Fitting a nanobody to a PqqD family protein

How does a binder grip a surface where charged and oily groups sit side by side? Burying a hydrophobic patch is favorable, but every charge stripped of water along the way needs a new partner. That is the problem posed by our target, a PqqD family protein from Archaeoglobales, at a site built from helices and strands. All the structures and binding outcomes here come from computation, and none has been measured.

The target, possibly one domain of the protein: MFLPIPGSKPRKWMRIVIHAVENKWFDDYGEFYTYVIKNADIIEIVDEEDLVHDIMKSVKAWIEDGNSIDQLRELIAIVYGIPEKFIDDILEKVKAELGLVEVQGMLLDPDY

The starting nanobody: DVQLVESGGGLVNPGGSLRLSCAASGRTISDFTMGWFRQAPGKEREFVVAINWKGRTRDAVSLEGRFTISRDNAKNTVYLQINSLRPEDTAVYYCASSERRILALAENPEFMDYWGQGTLVTVSS

Numbering runs sequentially along each chain. Edited residues always belong to the binder: positions 54 to 58 lie in its CDR2 loop, and 99 to 105 in CDR3. Each mutant is made from, and compared with, the current lead, initially the starting nanobody.

What does Ile102 to Phe do? The isoleucine nestles against the target's Phe2, Val46, Leu51 and Asp54, and its backbone hydrogen-bonds to Asp54.

Prediction: The edit is expected to hurt. No reliable binding pose emerges, perhaps because a broad, rigid ring fits this patch poorly.

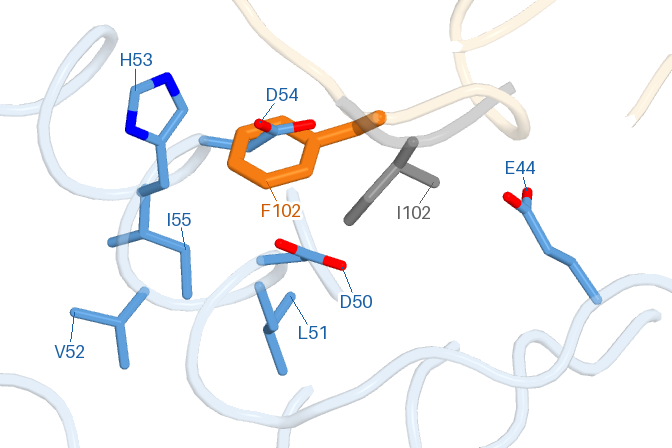
Ile102 to Phe near the target's Leu51 and Asp54, with the old side chain gray, the new one orange and target residues blue. The close-ups each come from a single predicted structure, whose polar contacts are dashed; a bond that most other predictions lack is treated as absent in the text.

What about Arg100 to Lys with Ile102 to Leu? Both keep their chemical class. Arg100 lies along the target's Asp54 and Lys57 and hydrogen-bonds to Ser58, Tyr80 and the Asp54 backbone, while Ile102 covers the hydrophobic patch.

Prediction: Together they are expected to hurt, leaving the binder's placement uncertain. Lysine has fewer hydrogen-bond donors and leucine branches differently, so either could be responsible.

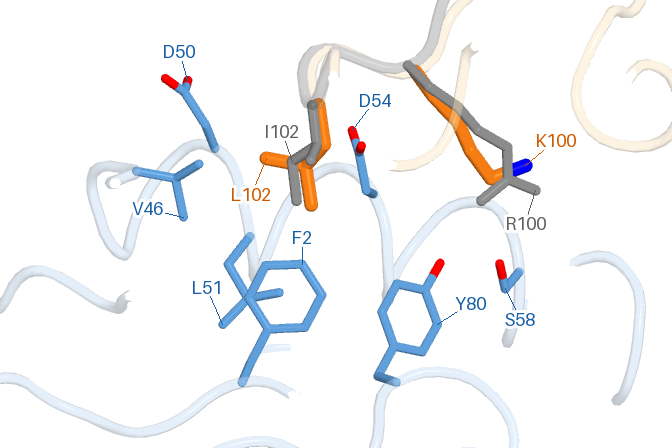
Arg100 to Lys and Ile102 to Leu, with the target's Phe2, Leu51, Asp54 and Ser58.

How does Ile102 to Asp fare, putting a charge where isoleucine meets the target's Phe2, Val46 and Leu51?

Prediction: It is expected to hurt, and yields no dependable complex. A carboxylate would probably lose its water among oily groups, with the target's like-charged Asp54 nearby.

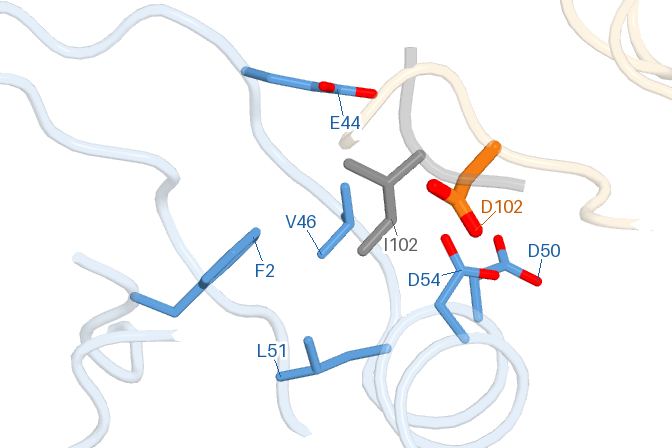
Ile102 to Asp, with the target's Phe2, Val46, Leu51 and Asp54.

What happens in CDR2 with Arg58 to Met? The arginine hydrogen-bonds to the backbone of the target's Ile43.

Prediction: We lose any clear pose, and the edit is expected to hurt. Methionine's side chain cannot donate that bond, which may contribute without making the bond indispensable.

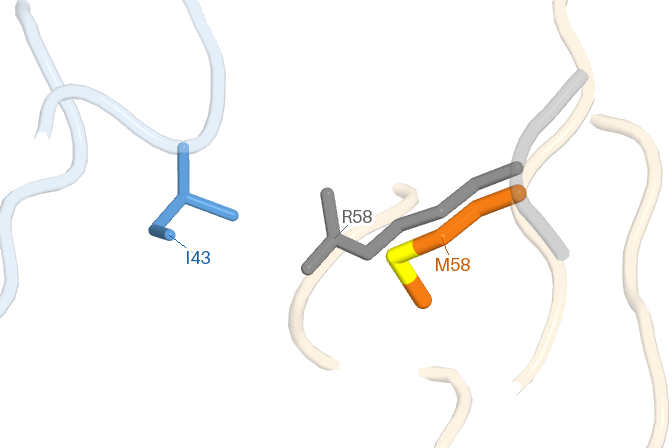
Arg58 to Met beside the target's Ile43.

Suppose we combine Arg58 to Gln with Arg101 to Gly? Arg58 reaches the target's Ile43. Arg101 rests on its Asp50 and His53, forms a salt bridge with Asp50, and bonds through its backbone to Asp54.

Prediction: This pair is expected to hurt, with no trustworthy docking. Glycine removes a salt bridge and may loosen the loop, but its effect cannot be separated from glutamine's.

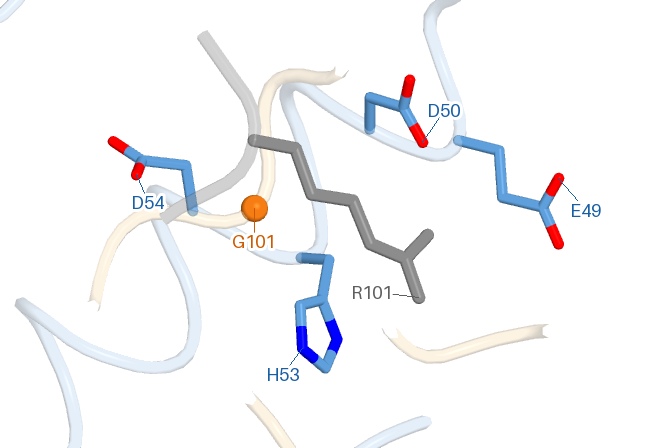
Arg101 to Gly, with the target's Asp50, His53 and Asp54.

Does Leu103 to Tyr matter, when the leucine holds the target's Glu44 only through a backbone hydrogen bond?

Prediction: It is expected to hurt, and the pose becomes doubtful. Tyrosine offers the same backbone, so the contacts do not explain this.

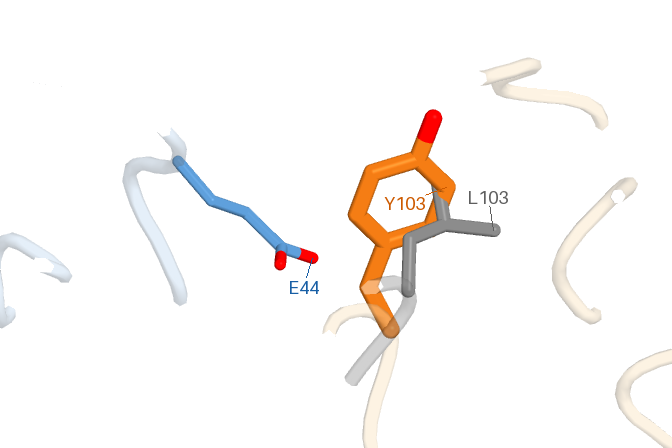
Leu103 to Tyr beside the target's Glu44.

What follows from Leu105 to Ala, which trims a side chain resting on the target's Asp54?

Prediction: The edit is expected to help, and this mutant becomes the current lead. Ala105 only grazes Asp54, but the binder's Ile102 now reaches the target's Tyr80, Leu103 leans on Glu44, and Ala104 meets Phe2. The binder's Glu99 stops packing against Lys57. In this setting, a smaller residue may let the loop settle differently.

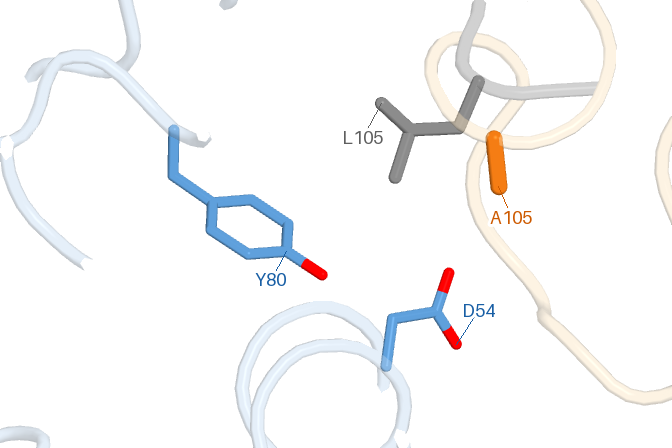
Leu105 to Ala, with the target's Asp54 and Tyr80.

How about Arg100 to Lys with Ala105 to Asp? Arg100 still bonds to the target's Ser58 and Tyr80, and Ala105 sits just within reach of Asp54.

Prediction: These edits are expected to hurt badly, and no convincing pose survives. The new aspartate may repel the target's Asp54, although lysine could share the blame.

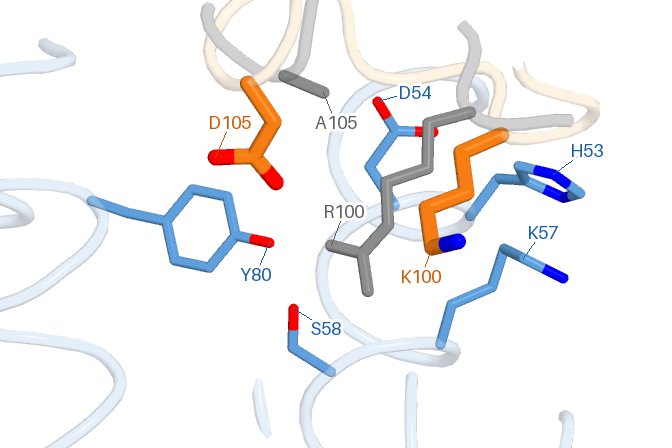
Arg100 to Lys and Ala105 to Asp, with the target's Asp54, Ser58 and Tyr80.

What if we make Lys54 to Gln and Glu99 to Tyr? The binder's Lys54 forms salt bridges with the target's Asp47 and Asp50. Glu99 pairs with its Lys57 and makes a backbone hydrogen bond to His53.

Prediction: The combination is expected to hurt greatly, leaving the complex unresolved. Lost charge pairing is a plausible cause, though we cannot apportion it between the edits.

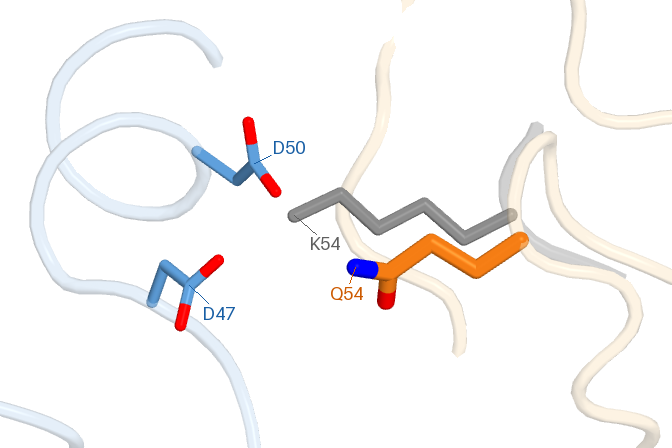
Lys54 to Gln, with the target's Asp47 and Asp50.

What does Arg100 to Tyr do alone? The arginine packs against the target's Asp54 and Lys57 and bonds to Ser58 and Tyr80.

Prediction: It is expected to make little difference, so the current lead stays. Tyrosine keeps the packing and the Ser58 bond but gives up Tyr80. The target's Lys57 trades its salt bridge with the binder's Glu99 for one with Asp113. Positive charge seems optional at position 100.

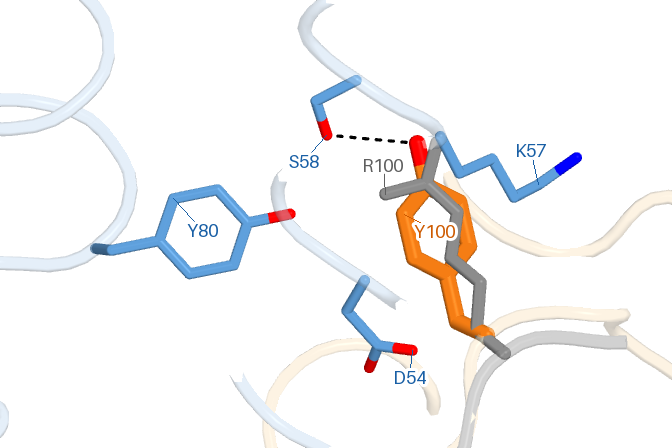
Arg100 to Tyr, with the target's Asp54, Lys57, Ser58 and Tyr80.

And Ala104 to Thr? The alanine touches the target's Phe2 and Arg15, and its backbone bonds to Glu44.

Prediction: Threonine is expected to help and joins the current lead. It keeps the backbone bond, adds hydrogen bonds to the target's Arg15 and Glu44, and packs against both and Ile43. A compact side chain with a hydroxyl seems to suit these charged neighbors, outweighing some packing lost elsewhere in CDR3.

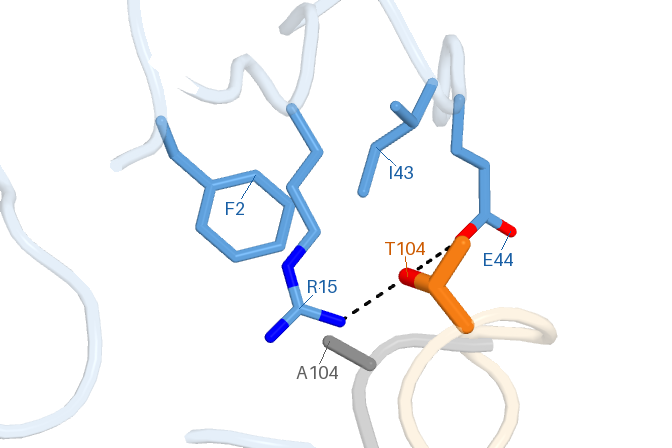
Ala104 to Thr, with the target's Phe2, Arg15, Ile43 and Glu44.

What comes of Arg56 to Asn together with Arg100 to Tyr? Arg56 has no lasting target contact, while Arg100 lies on the target's Asp54 and bonds to Ser58 and Tyr80.

Prediction: The pair is expected to help, and both edits are carried forward. Asn56 also makes no stable contact. Tyr100 covers the target's Asp54 and Lys57 and bonds to Ser58, the binder's Ile102 regains Tyr80, and Asp113 replaces Glu99 as the salt-bridge partner of Lys57. Tyrosine alone was neutral earlier, so the gain may involve Asn56 or the Thr104 now present.

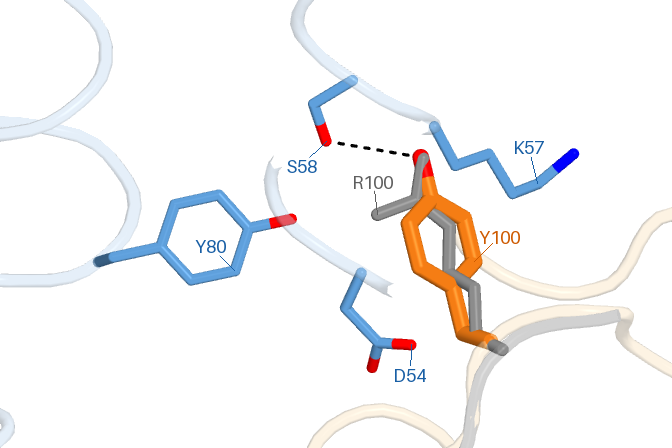
Arg100 to Tyr, with the target's Asp54, Lys57, Ser58 and Tyr80.

Where do Tyr100 to Leu and Ile102 to Phe take us? Tyr100 spans the target's Asp54, Lys57 and Ser58, and Ile102 contacts Phe2, Leu51, Asp54 and Tyr80.

Prediction: They are expected to hurt severely, with no credible binding arrangement. Phe102 was already unfavorable alone, making it a likely contributor, while leucine's share is unknown.

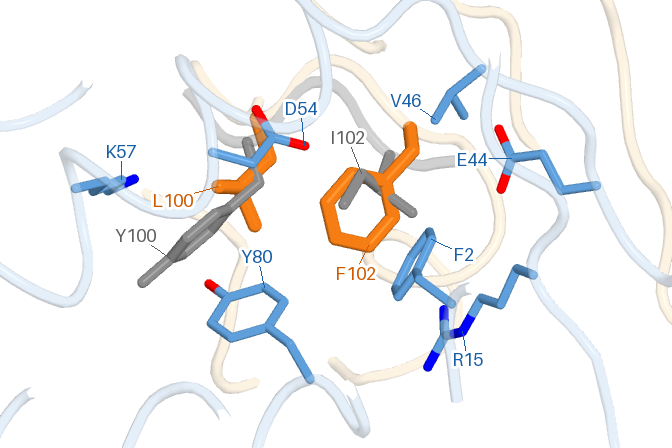
Tyr100 to Leu and Ile102 to Phe, with the target's Phe2, Asp54, Lys57 and Tyr80.

What of Tyr100 to Thr with Thr104 to Leu? Tyr100 hydrogen-bonds to the target's Ser58, and Thr104 to its Arg15 and Glu44.

Prediction: The mutant is expected to bind about as well as the current lead, which stays. Thr100 touches only the target's Asp54. Leu104 keeps just the backbone bond to Glu44, but packs against Phe2, Arg15 and Tyr80. Added hydrophobic contact may offset the lost hydrogen bonds.

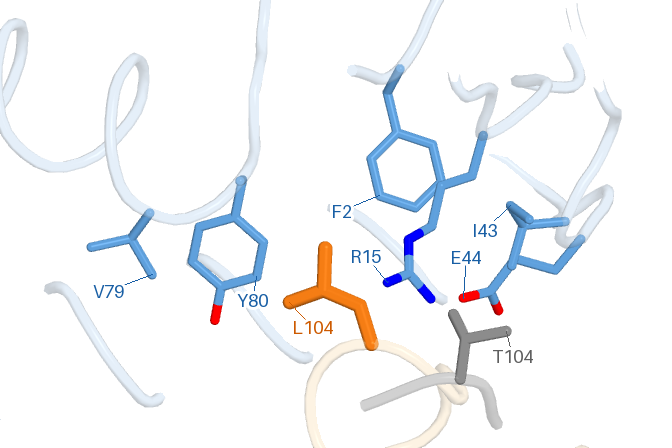
Thr104 to Leu, with the target's Phe2, Arg15, Glu44 and Tyr80.

What happens with Thr104 to Phe and Ala105 to Trp? Thr104 fits against the target's Arg15, Ile43 and Glu44, while Ala105 just brushes Arg15.

Prediction: The two rings are expected to hurt. Trp105 reaches the target's Asp54, Val79 and Tyr80, but Phe104 retains only Arg15 packing and the backbone bond to Glu44. The extra surface apparently fails to repay threonine's lost contacts, though either ring could be at fault.

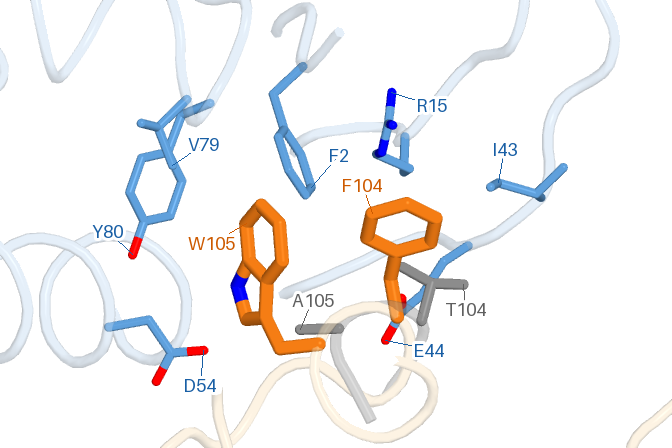
Thr104 to Phe and Ala105 to Trp, with the target's Arg15, Glu44, Val79 and Tyr80.

How do Lys54 to Asn and Leu103 to Phe play out? The binder's Lys54 bridges the target's Asp47 and Asp50, and the Leu103 backbone bonds to Glu44.

Prediction: This mutant is expected to hurt binding considerably. Asn54 loses steady contact with the target. Phe103 keeps its backbone bond and packs on the target's Glu44, while the binder's Thr104 stops packing on Ile43 and Glu44. The missing salt bridges are a natural suspect, but a ring at 103 was also unfavorable earlier.

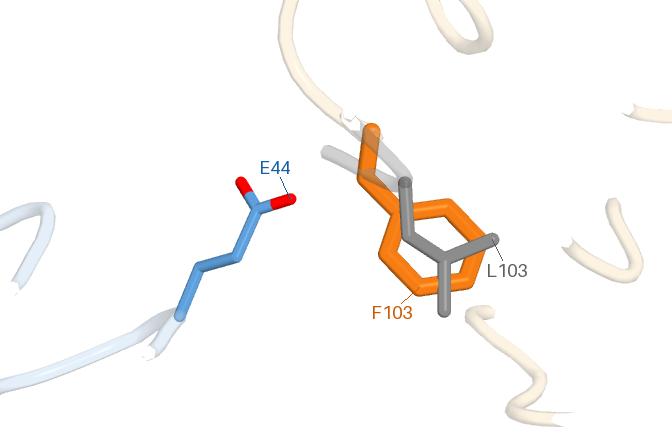
Leu103 to Phe beside the target's Glu44.

What about Arg58 to Gly, removing the side chain that bonds to the backbone of the target's Ile43?

Prediction: It is expected to hurt. Gly58 makes no persistent contact. The binder's Thr104 trades packing on the target's Ile43 and Glu44 for Phe2, and Ile102 picks up Val46 and Asp50. Removing the arginine seems to shift CDR3 as well.

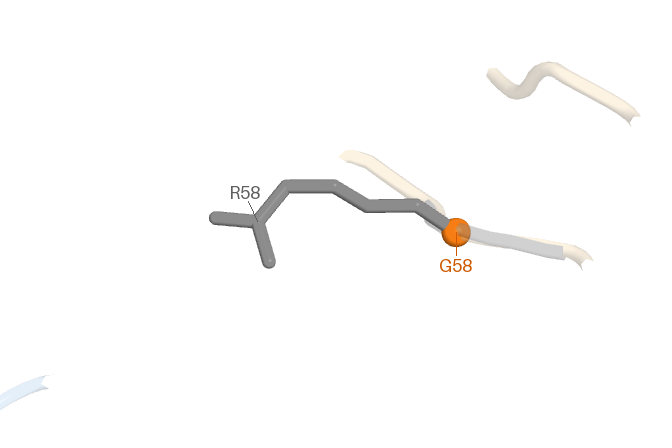
Arg58 to Gly, with no target residue near enough to be drawn.

And if Arg58 to Gly comes with Ala105 to Leu? Again Arg58 starts out bonded to the target's Ile43, and Ala105 skims Arg15.

Prediction: Together they are expected to help, giving a new current lead. Gly58 still has no steady partner, but Leu105 packs on the target's Asp54. The binder's Thr104 gains a backbone bond to Arg15, Ile102 exchanges Tyr80 for Val46, and Trp53 leaves Asp50. Only Leu105 separates this mutant from the previous one, so it earns the credit here, perhaps by steadying the loop. Yet removing that same leucine was favorable earlier: a residue's value depends on its surroundings.

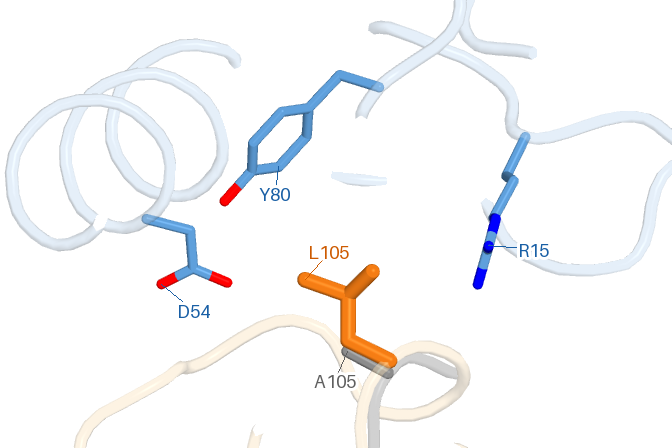
Ala105 to Leu, with the target's Arg15, Asp54 and Tyr80.

What does Thr104 to Tyr bring? Threonine bonds to the target's Arg15 and Glu44 through both side chain and backbone, and packs on Ile43.

Prediction: The edit is expected to hurt, so threonine stays. Tyr104 keeps the backbone bond to the target's Glu44, packs on Phe2 and Arg15, and bonds to the Val79 backbone. Its hydroxyl probably sits too far out to replace threonine's.

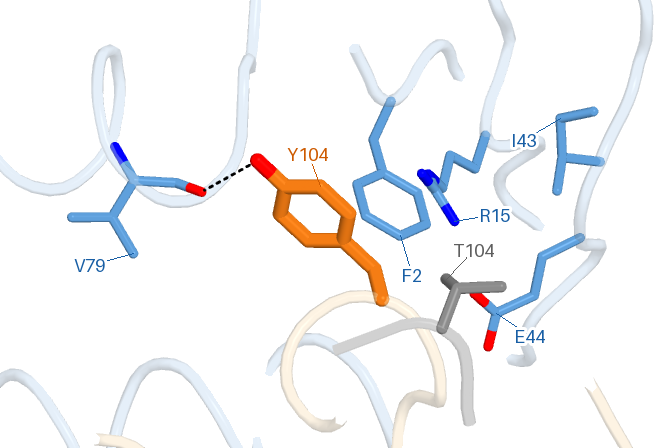
Thr104 to Tyr, with the target's Phe2, Arg15, Glu44 and Val79.

The best design overall carries Arg56 to Asn, Arg58 to Gly, Arg100 to Tyr and Ala104 to Thr, with the original Leu105 restored. It is predicted to bind far better than the start, with a confidently modelled interface.

Its sequence: DVQLVESGGGLVNPGGSLRLSCAASGRTISDFTMGWFRQAPGKEREFVVAINWKGNTGDAVSLEGRFTISRDNAKNTVYLQINSLRPEDTAVYYCASSEYRILTLAENPEFMDYWGQGTLVTVSS

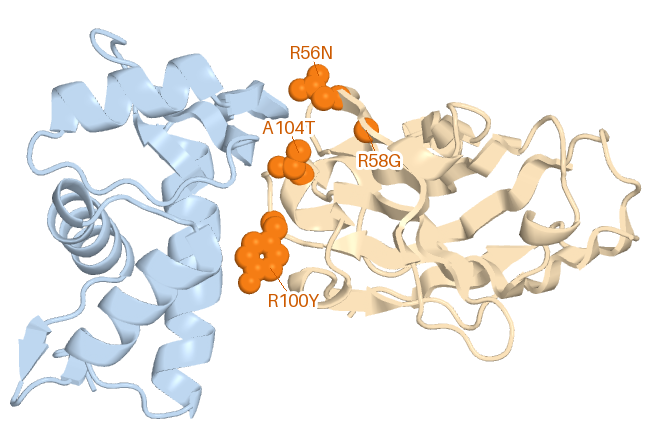
The whole final complex, with the target pale blue, the binder pale orange and side chains that differ from the start as orange spheres.

So what does this target want? The predictions favor Ile102 on the target's Phe2, Val46 and Leu51, with CDR3 backbone bonds to its Glu44 and Asp54. Around that core they favor complementary charges: binder Lys54 for the target's Asp47 and Asp50, Arg101 for Asp50, and Asp113 for Lys57, against which Glu99 packs. The evidence for Lys54, Glu99 and Arg101 comes only from paired edits.

At binder position 104, the predictions favor a small hydroxyl-bearing residue that can engage the target's Arg15 and Glu44. Position 100 is more tolerant, with tyrosine or arginine both reaching the target's Ser58. Positions 58 and 105 are best chosen together, since Gly58 is favored only alongside Leu105. The predictions argue against aromatic rings at 102, 103 and 104, against an acid at 102 and perhaps 105, and against giving up the positive charges that face the target's Asp47 and Asp50.